# Mutating a nanobody against molybdopterin synthase

The starting design is a 125-residue nanobody that sits against the catalytic subunit of molybdopterin synthase from Luteolibacter, mainly through its CDR2 and CDR3 loops. Every structure and binding outcome here comes from computation, not experiment.

Target sequence: MHIEIHFTFESIQRPAANFPNREIGTELEFQGIVRELENGRALQGLQYEAYEPMARQVLAKHFAELAQIHPCESVIFIHRLGWVPVGEASLYIRVLSAHRGEALSFLAESVNRLKLDVPIWKQVKEP

Starting nanobody: QVQLVESGGGLVQAGGSLRLACIASGRTFSSYNMAWFRQAPGKEREFVAAIYRSLGPAYYGESVKGRFTISRDNAKNTVYLQMNRLKPEDTAVYFCAARRDSYQRPTDEDGWDFWGQGTQVTVSS

Here is the predicted structure of the unmutated complex.
């Protein structure tokens, strides 16, 4: 499986459609968008930070394990750091696979694992 | 659900060492991120250290970095805090905490779901 893990302080740009082979039948894209309400409070954005060396290691381990369970061809993971305004993406994941079942399962488990032990943190912060 | 019980607190002279232990009851200890917090009289609860369930480097509060070491033993359902070169300002009740979620900063006490009852550490000058 091809694995890319990126952190950026800039607005997330969608990766080019550069598929590794002609057997790809599914391109699944997911974006985590910063919402205006968090716990009943109106927000203007969220501040994201990460311990990047450990975050890369933990994410790479998760993707490798998930590839054994849900065989997919490629994952691109992009997380924005710093101030992310409401309505903008803080998270982007693209999964490529031959069939949609593997991609759907891989993505759902990826998002769940991200929340468990990947050191990427958000704070409610007034600009 | 997890229940947390701290031990190893006590009275120690400045410059001394103590090792705290937090034993978790329950079948899912290995699925939790773990932390130590402390609270001195009249002060807010302060982050001390955290260790994540996966590959775990530890995170430390600035006042304890270089002196304290957090570690975990999943076979014994235990997290440890080794405290070296203790100072009178380390005097506090030390609390063990657990959470499954990692998306909030470890220093944010509101992000931790389960708490022990605490163990007193007193450092005499």
């Amino acid at each position: 499986m091809h694995i890319e893990i990126h952190f950026t302080f800039e607005s997330i740009q969608r990766p080019a459609a550069n598929f590794p082979n002609r057997e790809i039948g599914t391109e699944l894209e997911f974006q985590g968008i910063v919402r205006e309400l968090e716990n009943g409070r109106a927000l203007q954005g969220l501040q994201y930070e990460a311990y990047e060396p450990m975050a890369r290691q933990v994410l790479a381990k998760h993707f490798a394990e998930l590839a054994q369970i849900h065989p997919c061809e490629s994952v691109i993971f992009i997380h924005r750091l710093g101030w992310v305004p409401v309505g903008e993406a803080s998270l982007y994941i693209r999964v490529l696979s031959a069939h949609r079942g593997e991609a759907l399962s891989f993505l759902a488990e990826s998002v769940n694992r991200l929340k468990l032990d990947v050191p990427i943190w958000k704070q409610v912060k007034e600009p | 659900q997890v229940q947390l019980v701290e031990s190893g607190g006590g009275l120690v002279q400045a410059g001394g060492s103590l090792r705290l232990a937090c034993i978790a009851s329950g079948r899912t200890f290995s699925s939790y991120n773990m932390a130590w917090f402390r609270q001195a009289p009249g002060k807010e609860r302060e982050f001390v250290a955290a260790i994540y369930r996966s590959l775990g480097p530890a995170y430390y509060g600035e006042s304890v970095k270089g002196r304290f070491t957090i570690s975990r033993d999943n076979a014994k359902n235990t997290v440890y805090l080794q405290m070296n070169r203790l100072k009178p300002e380390d005097t506090a009740v030390y609390f063990c905490a657990a959470r499954r979620d990692s998306y909030q900063r470890p220093t944010d006490e509101d992000g931790w779901d389960f708490w022990g009852q605490g163990t007193q550490v007193t450092v005499s000058s």

Residues are numbered sequentially along each chain, not by an antibody scheme. The binder's CDR2 lies across target Tyr51, the helix carrying Met54 and Val58, and Asp117. CDR3 hydrogen-bonds to the target backbone between Lys115 and Lys122, rests on Trp121 and forms a salt bridge with Glu49. Each variant is made from the best design so far, called the template, and compared with it.

1. What does mutating Pro57 to Phe do? This CDR2 proline rests on target Tyr51 and Met54. Result: computed binding goes up, and the variant becomes the template. Phe57 keeps both contacts and also reaches target Pro119, so the larger ring probably covers more of this nonpolar patch.

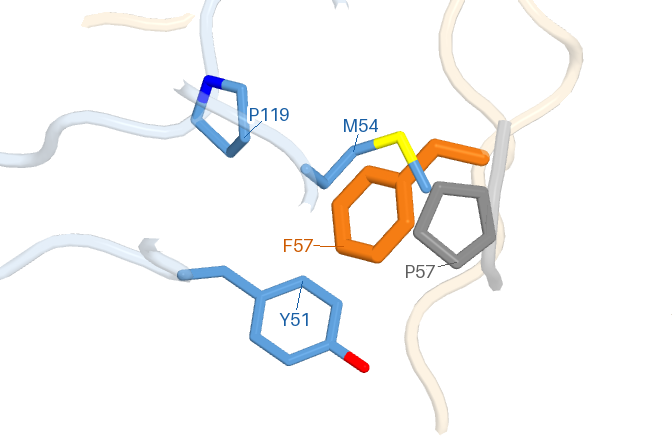
Pro57 to Phe beside target Tyr51, Met54 and Pro119, with the old side chain gray, the new one orange and target residues blue. These views use one predicted model apiece and draw its polar contacts as dashes; the text counts only contacts that most of the models share.

2. What happens when Ser102 changes to Phe? In CDR3, the serine lies against target Asp117 and hydrogen-bonds to the backbone of Lys115 and Val118. Result: computed binding goes down sharply, and the template stays. No reliable bound arrangement emerges. A ring may be too bulky so close to the target backbone.

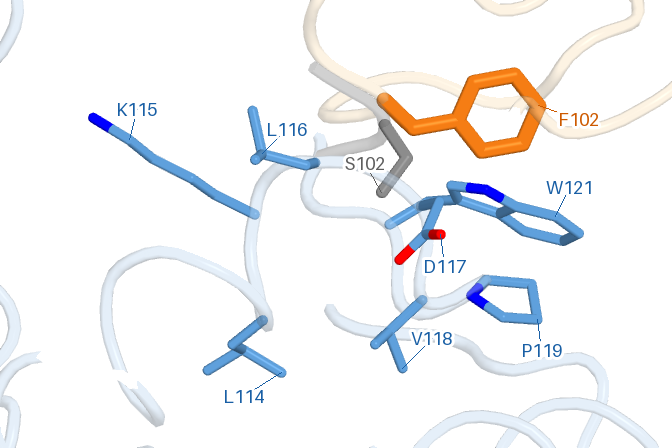
Ser102 to Phe, with target Leu114 through Pro119 and Trp121.

3. How do Tyr59 to Glu and Pro106 to Arg fare together? Both original residues, one in CDR2 and one in CDR3, lean on target Trp121. Result: the pair sends computed binding far down and is dropped. The nanobody cannot be placed with confidence. Trading two rings for charged groups plausibly spoils the packing around the tryptophan, though the blame cannot be divided here.

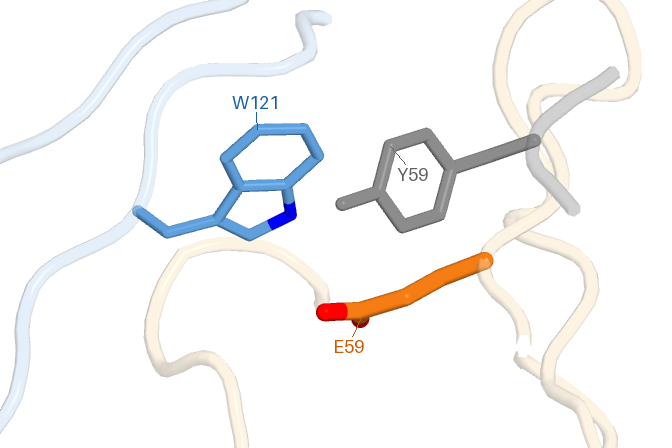
Tyr59 to Glu beside target Trp121.

4. What about Ser102 to Ala? The serine bonds to the target backbone at Lys115 and Val118 through its hydroxyl, which alanine lacks. Result: computed binding holds about level, so the template keeps serine. Ala102 retains a backbone hydrogen bond to target Lys115 and the contact with Asp117, suggesting that the hydroxyl is dispensable.

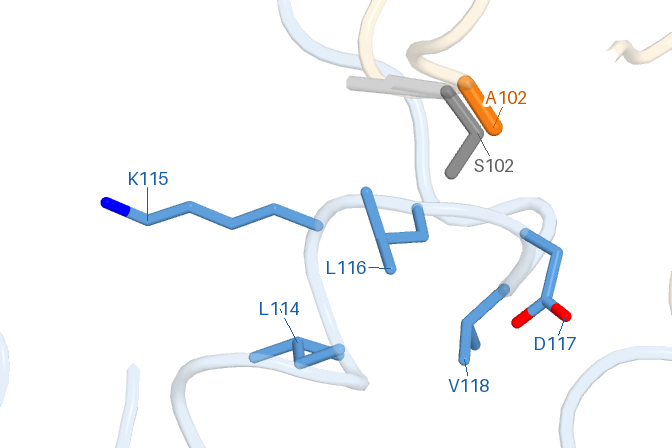
Ser102 to Ala, with target Leu114 through Val118.

5. What if Ser102 to Ala comes with Tyr103 to Asn? Ser102 sits by target Lys115, Asp117 and Val118, while Tyr103 lies on target Lys122 and shares a backbone hydrogen bond with it. Result: computed binding goes up, and both mutations enter the template. Asn103 bonds to the backbone of target Lys115, and the Ala102 backbone bonds to target Leu116 and Trp121. In CDR2, Tyr52 leaves target Asp117 and Trp121 for Tyr51 and Met54, and Phe57 gains target Pro53. Since alanine alone changes little, the gain likely comes from Asn103 or the combination.

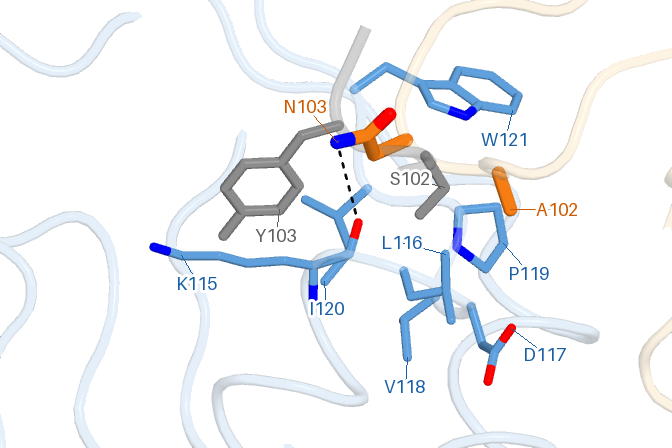
Ser102 to Ala and Tyr103 to Asn, with target Lys115 through Trp121.

6. What follows from changing Phe57 back to Pro? The ring now touches target Tyr51, Pro53, Met54 and Gln57. Result: computed binding goes down steeply, so Phe57 stays. Proline meets only target Met54 and Val58, and binder Arg53 loses its salt bridge to target Asp117. The ring appears to help seat the whole loop.

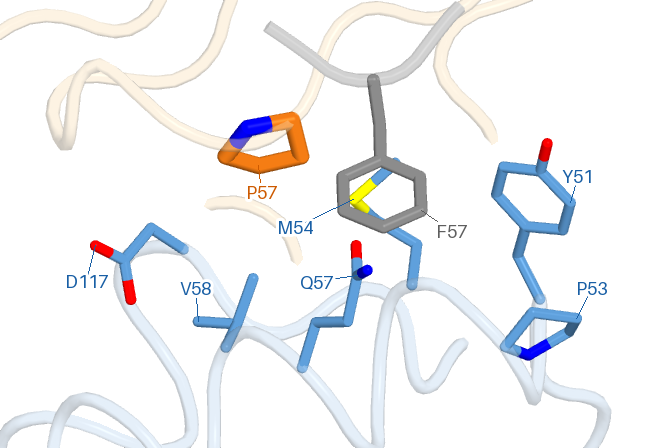
Phe57 to Pro near target Tyr51, Pro53, Met54, Gln57 and Val58.

7. How does Phe57 to Leu compare? This puts a branched hydrocarbon where the ring meets target Tyr51, Pro53, Met54 and Gln57. Result: with leucine, computed binding goes down, and the template is unchanged. Leu57 keeps target Met54 and Gln57 but misses Tyr51 and Pro53. Hydrophobicity alone seems insufficient without the reach and flat face of the ring.

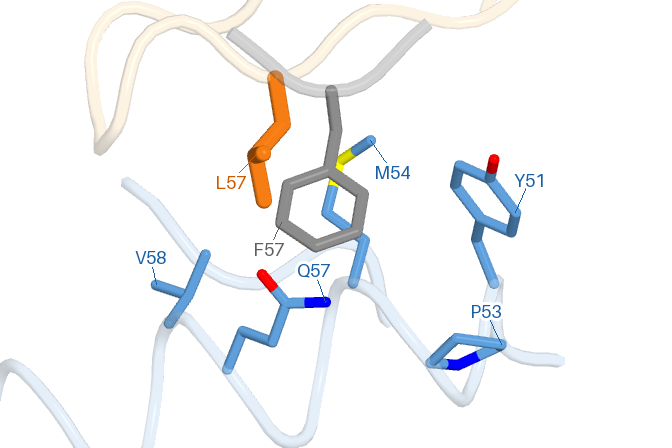
Phe57 to Leu near target Tyr51, Pro53, Met54 and Gln57.

8. What do Tyr52 to Ser and Asn103 to Ser do together? Tyr52 rests on target Tyr51 and Met54, and Asn103 bonds to the backbone of target Lys115. Result: computed binding goes down, and neither is kept. The nanobody shifts, with Ser52 grazing target Asp117 and Ser103 making a backbone bond to target Lys122. The Arg53 salt bridge disappears, as do the Phe57 contacts with target Tyr51 and Pro53. Either mutation could be responsible.

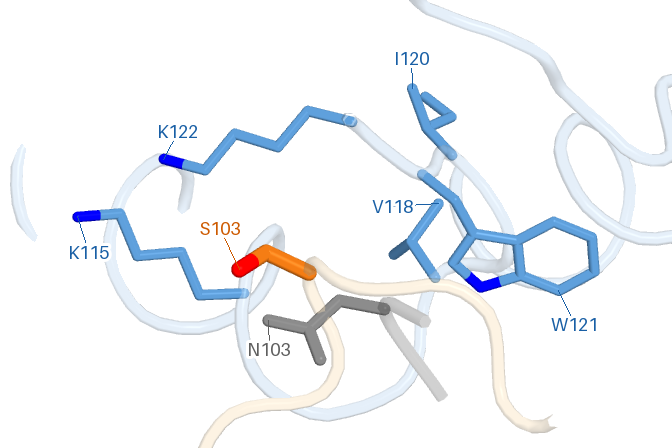
Asn103 to Ser, with target Lys115, Trp121 and Lys122.

9. What is the effect of Ala58 to Thr plus Asp101 to Arg? Ala58 in CDR2 bonds through its backbone to target Tyr51, and Asp101 in CDR3 only brushes target Leu116. Result: computed binding goes up, making this the template. Thr58 keeps the backbone bond. Arg101 lies against target Leu116 and bonds to the Lys115 backbone, while binder Asn103 adds packing against that lysine. Removing a negative charge near target Asp117 may also help, but neither mutation is tested alone.

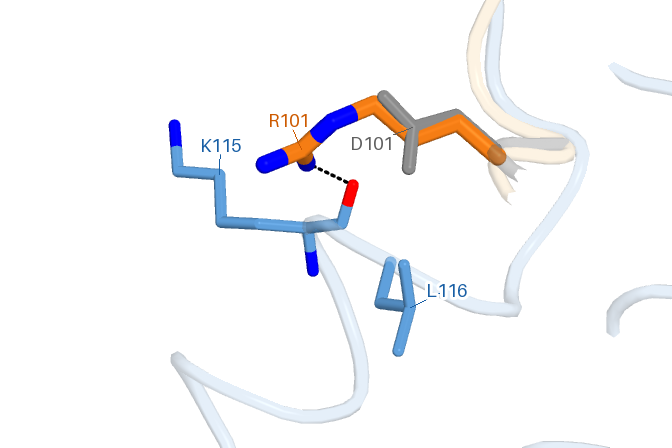
Asp101 to Arg beside target Lys115 and Leu116.

10. How does the design respond to Tyr52 to Ile with Ser54 to Gly? Tyr52 covers target Tyr51 and Met54, while Ser54 makes glancing contact with target Met54, Val58 and Asp117. Result: computed binding goes far down, and the template stands. There is no dependable structure to interpret. Losing the ring and loosening CDR2 with glycine are both possible causes.

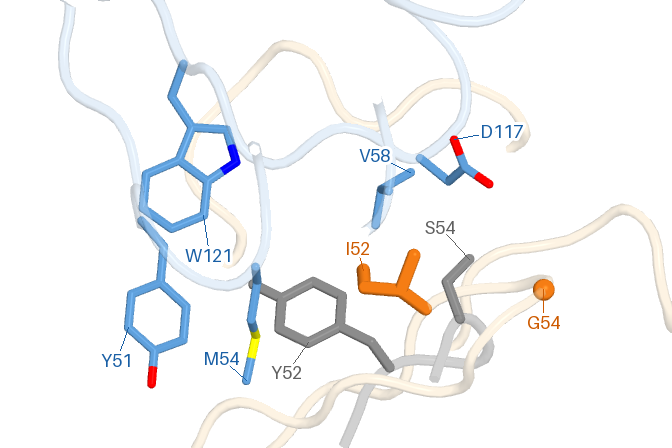
Tyr52 to Ile and Ser54 to Gly, with target Tyr51, Met54, Val58 and Asp117.

11. What does Ser54 to Ile do? The serine sits just within reach of target Met54, Val58 and Asp117. Result: computed binding goes up, and Ile54 joins the template. It packs against target Val58 and Asp117, probably filling space that serine leaves open, with the valine a natural hydrophobic partner.

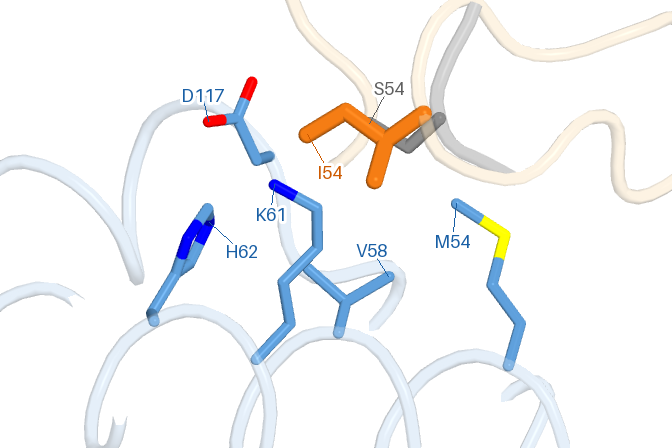
Ser54 to Ile among target Met54, Val58, Lys61, His62 and Asp117.

12. What happens with Tyr52 to Met? A flexible chain replaces the ring that lies on target Tyr51 and Met54. Result: computed binding goes down by a wide margin, so tyrosine stays. Met52 touches only target Met54, and binder Thr58 loses its backbone bond to target Tyr51. The ring may therefore support a neighboring contact as well as its own.

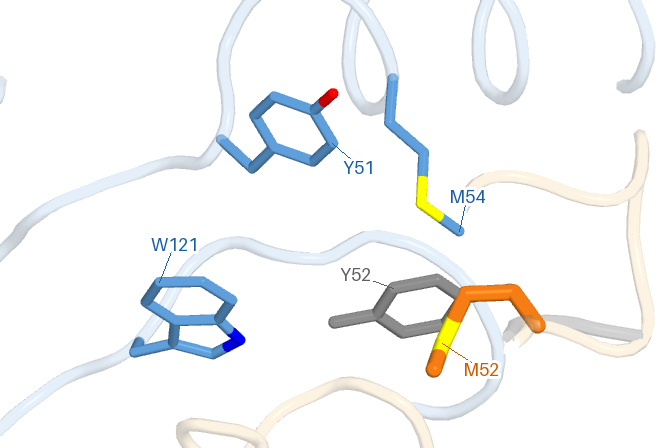
Tyr52 to Met near target Tyr51, Met54 and Trp121.

13. And Tyr52 to Val? Here a short, branched side chain takes the tyrosine's place against target Tyr51 and Met54. Result: again computed binding goes down heavily, and the mutation is discarded. Val52 reaches only target Met54. Binder Thr58 and Asn103 lose their hydrogen bonds, and Phe57 loses target Pro53. Like methionine, valine seems unable to span the surface that tyrosine covers.

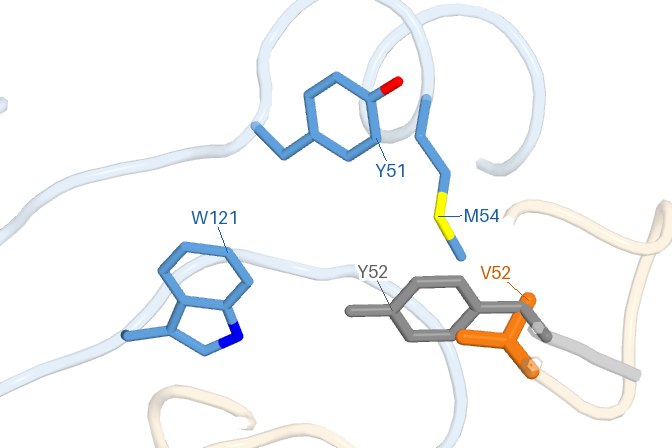
Tyr52 to Val near target Tyr51, Met54 and Trp121.

14. What comes of Arg101 to Asp alongside Asn103 to His? In the current template, Arg101 only skims target Leu116, while Asn103 lies against target Lys115 and bonds to its backbone. Result: computed binding goes down, leaving the template as it is. Asp101 packs against target Leu116, but His103 makes only faint contacts with target Lys115, Val118, Ile120 and Trp121. The lost asparagine bond is a plausible cause, although the charge reversal may contribute.

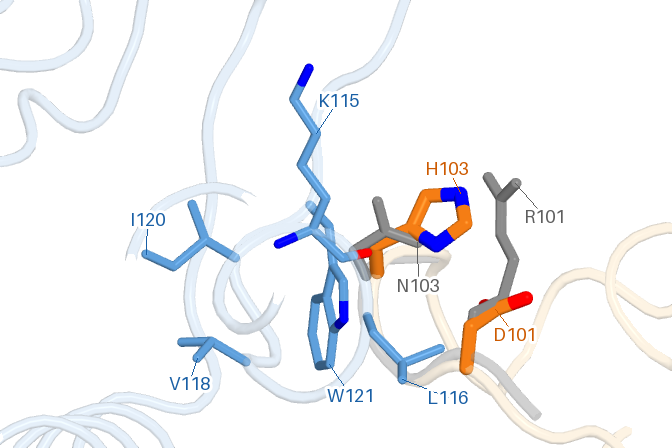
Arg101 to Asp and Asn103 to His, with target Lys115, Leu116, Val118 and Trp121.

15. How does Arg105 to Lys fare? This CDR3 arginine forms a salt bridge with target Glu49 and lies along Trp121. Result: computed binding is essentially unchanged, and arginine is retained. Lys105 preserves both interactions, which suggests that either long, positive side chain serves.

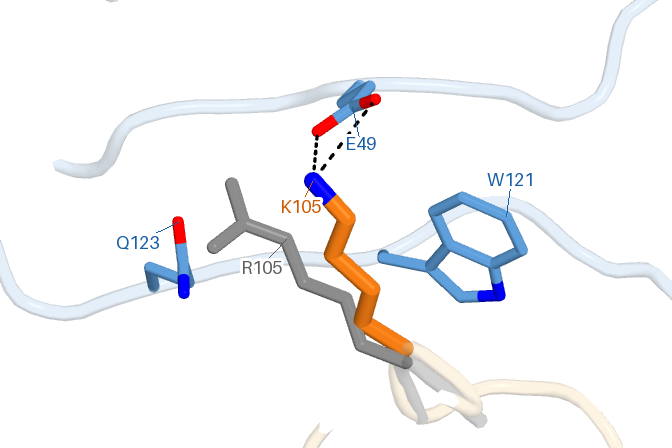
Arg105 to Lys, with target Glu49, Trp121 and Gln123.

16. What about Arg100 to Gln? This CDR3 arginine makes light contact with target Leu116. Result: computed binding stays about where it is, and so does the template. Gln100 touches the same leucine just as lightly, so the position probably contributes little to the interface.

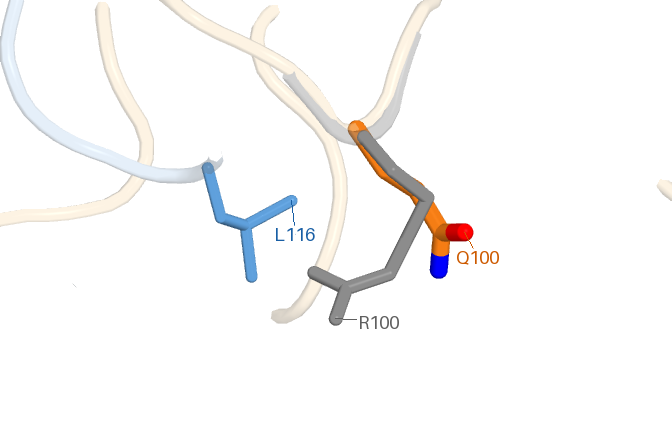
Arg100 to Gln beside target Leu116.

17. What if Arg53 to Leu is paired with Ala102 to Phe? Arg53 forms the salt bridge to target Asp117. Ala102 sits against that same aspartate, with backbone bonds to target Leu116 and Trp121. Result: computed binding goes down sharply, and both are set aside. Leu53 finds no stable partner. Phe102 touches target Met54, Asp117, Pro119 and Trp121, but its backbone bond to Trp121 is gone, and binder Tyr59 loses that tryptophan too. Crowding would fit variant 2, though the missing salt bridge may also matter.

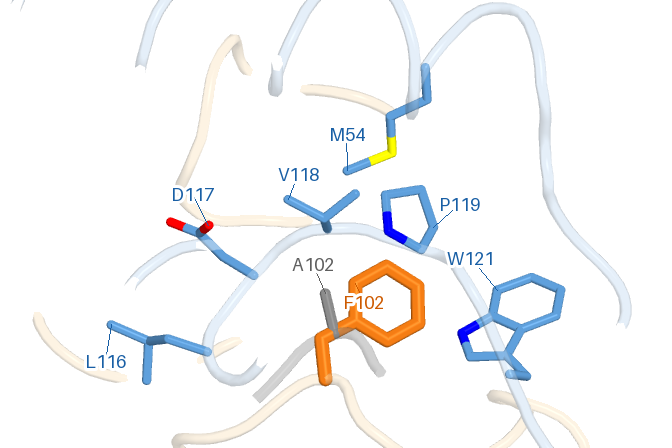
Ala102 to Phe among target Met54, Asp117, Pro119 and Trp121.

18. What does Pro106 to Arg do alone? The proline rests on target Trp121. Result: computed binding goes down, and proline stays. Arg106 merely grazes target Tyr51 and Trp121. Although binder Arg105 gains a hydrogen bond to target Gln123, binder Tyr59, Ala102 and Gln104 all lose interactions with the tryptophan. Proline's rigidity probably helps shape CDR3 around it.

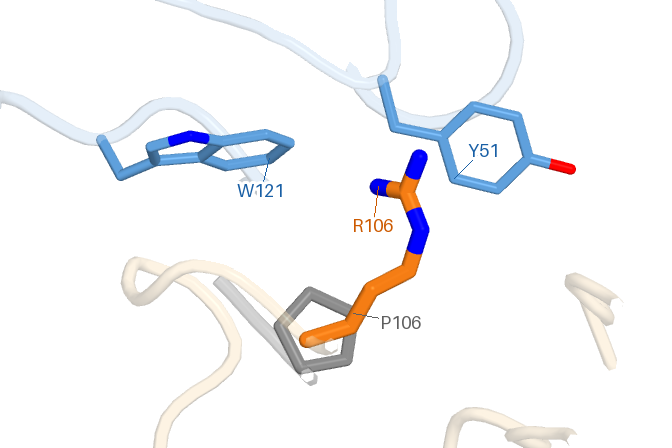
Pro106 to Arg beside target Tyr51 and Trp121.

The best design overall is variant 11, with a confidently modelled interface and computed binding far above the start. It carries Ser54 to Ile, Pro57 to Phe, Ala58 to Thr, Asp101 to Arg, Ser102 to Ala and Tyr103 to Asn.

Final nanobody: QVQLVESGGGLVQAGGSLRLACIASGRTFSSYNMAWFRQAPGKEREFVAAIYRILGFTYYGESVKGRFTISRDNAKNTVYLQMNRLKPEDTAVYFCAARRRANQRPTDEDGWDFWGQGTQVTVSS

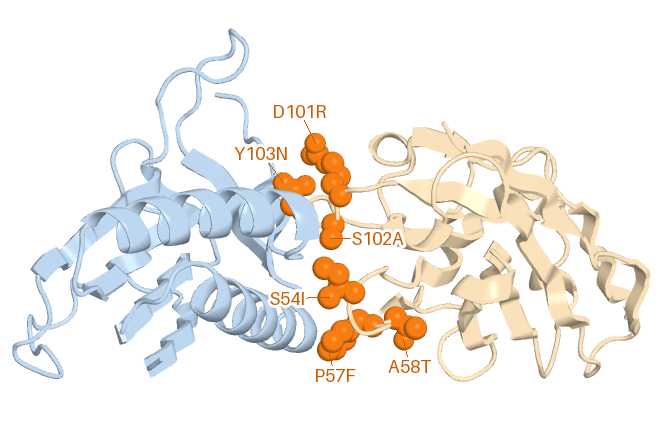
The whole final complex, with the target pale blue, the binder pale orange and side chains that differ from the start as orange spheres.

Against this target, the predictions favor aromatic residues at binder positions 52 and 57, covering target Tyr51 and Met54. Beside them, hydrophobic Ile54 and Leu55 meet the target helix around Val58, and Arg53 pairs with target Asp117, although that salt bridge is never tested alone.

In CDR3, they favor a small residue at 102, where the two backbones meet, and Asn103 bonding to the backbone of target Lys115. Arginine or lysine at 105 suits target Glu49, while binder Pro106 and CDR2's Tyr59 pack around target Trp121. Binder Thr58 and Arg101 are supported only as a pair, and position 100 tolerates glutamine.

The predictions argue against nonaromatic replacements at 52 or 57, a bulky ring at 102 and arginine at 106. Several of these mutations also disturb contacts made by other binder residues, so a side chain is best judged by how the whole loop sits around it.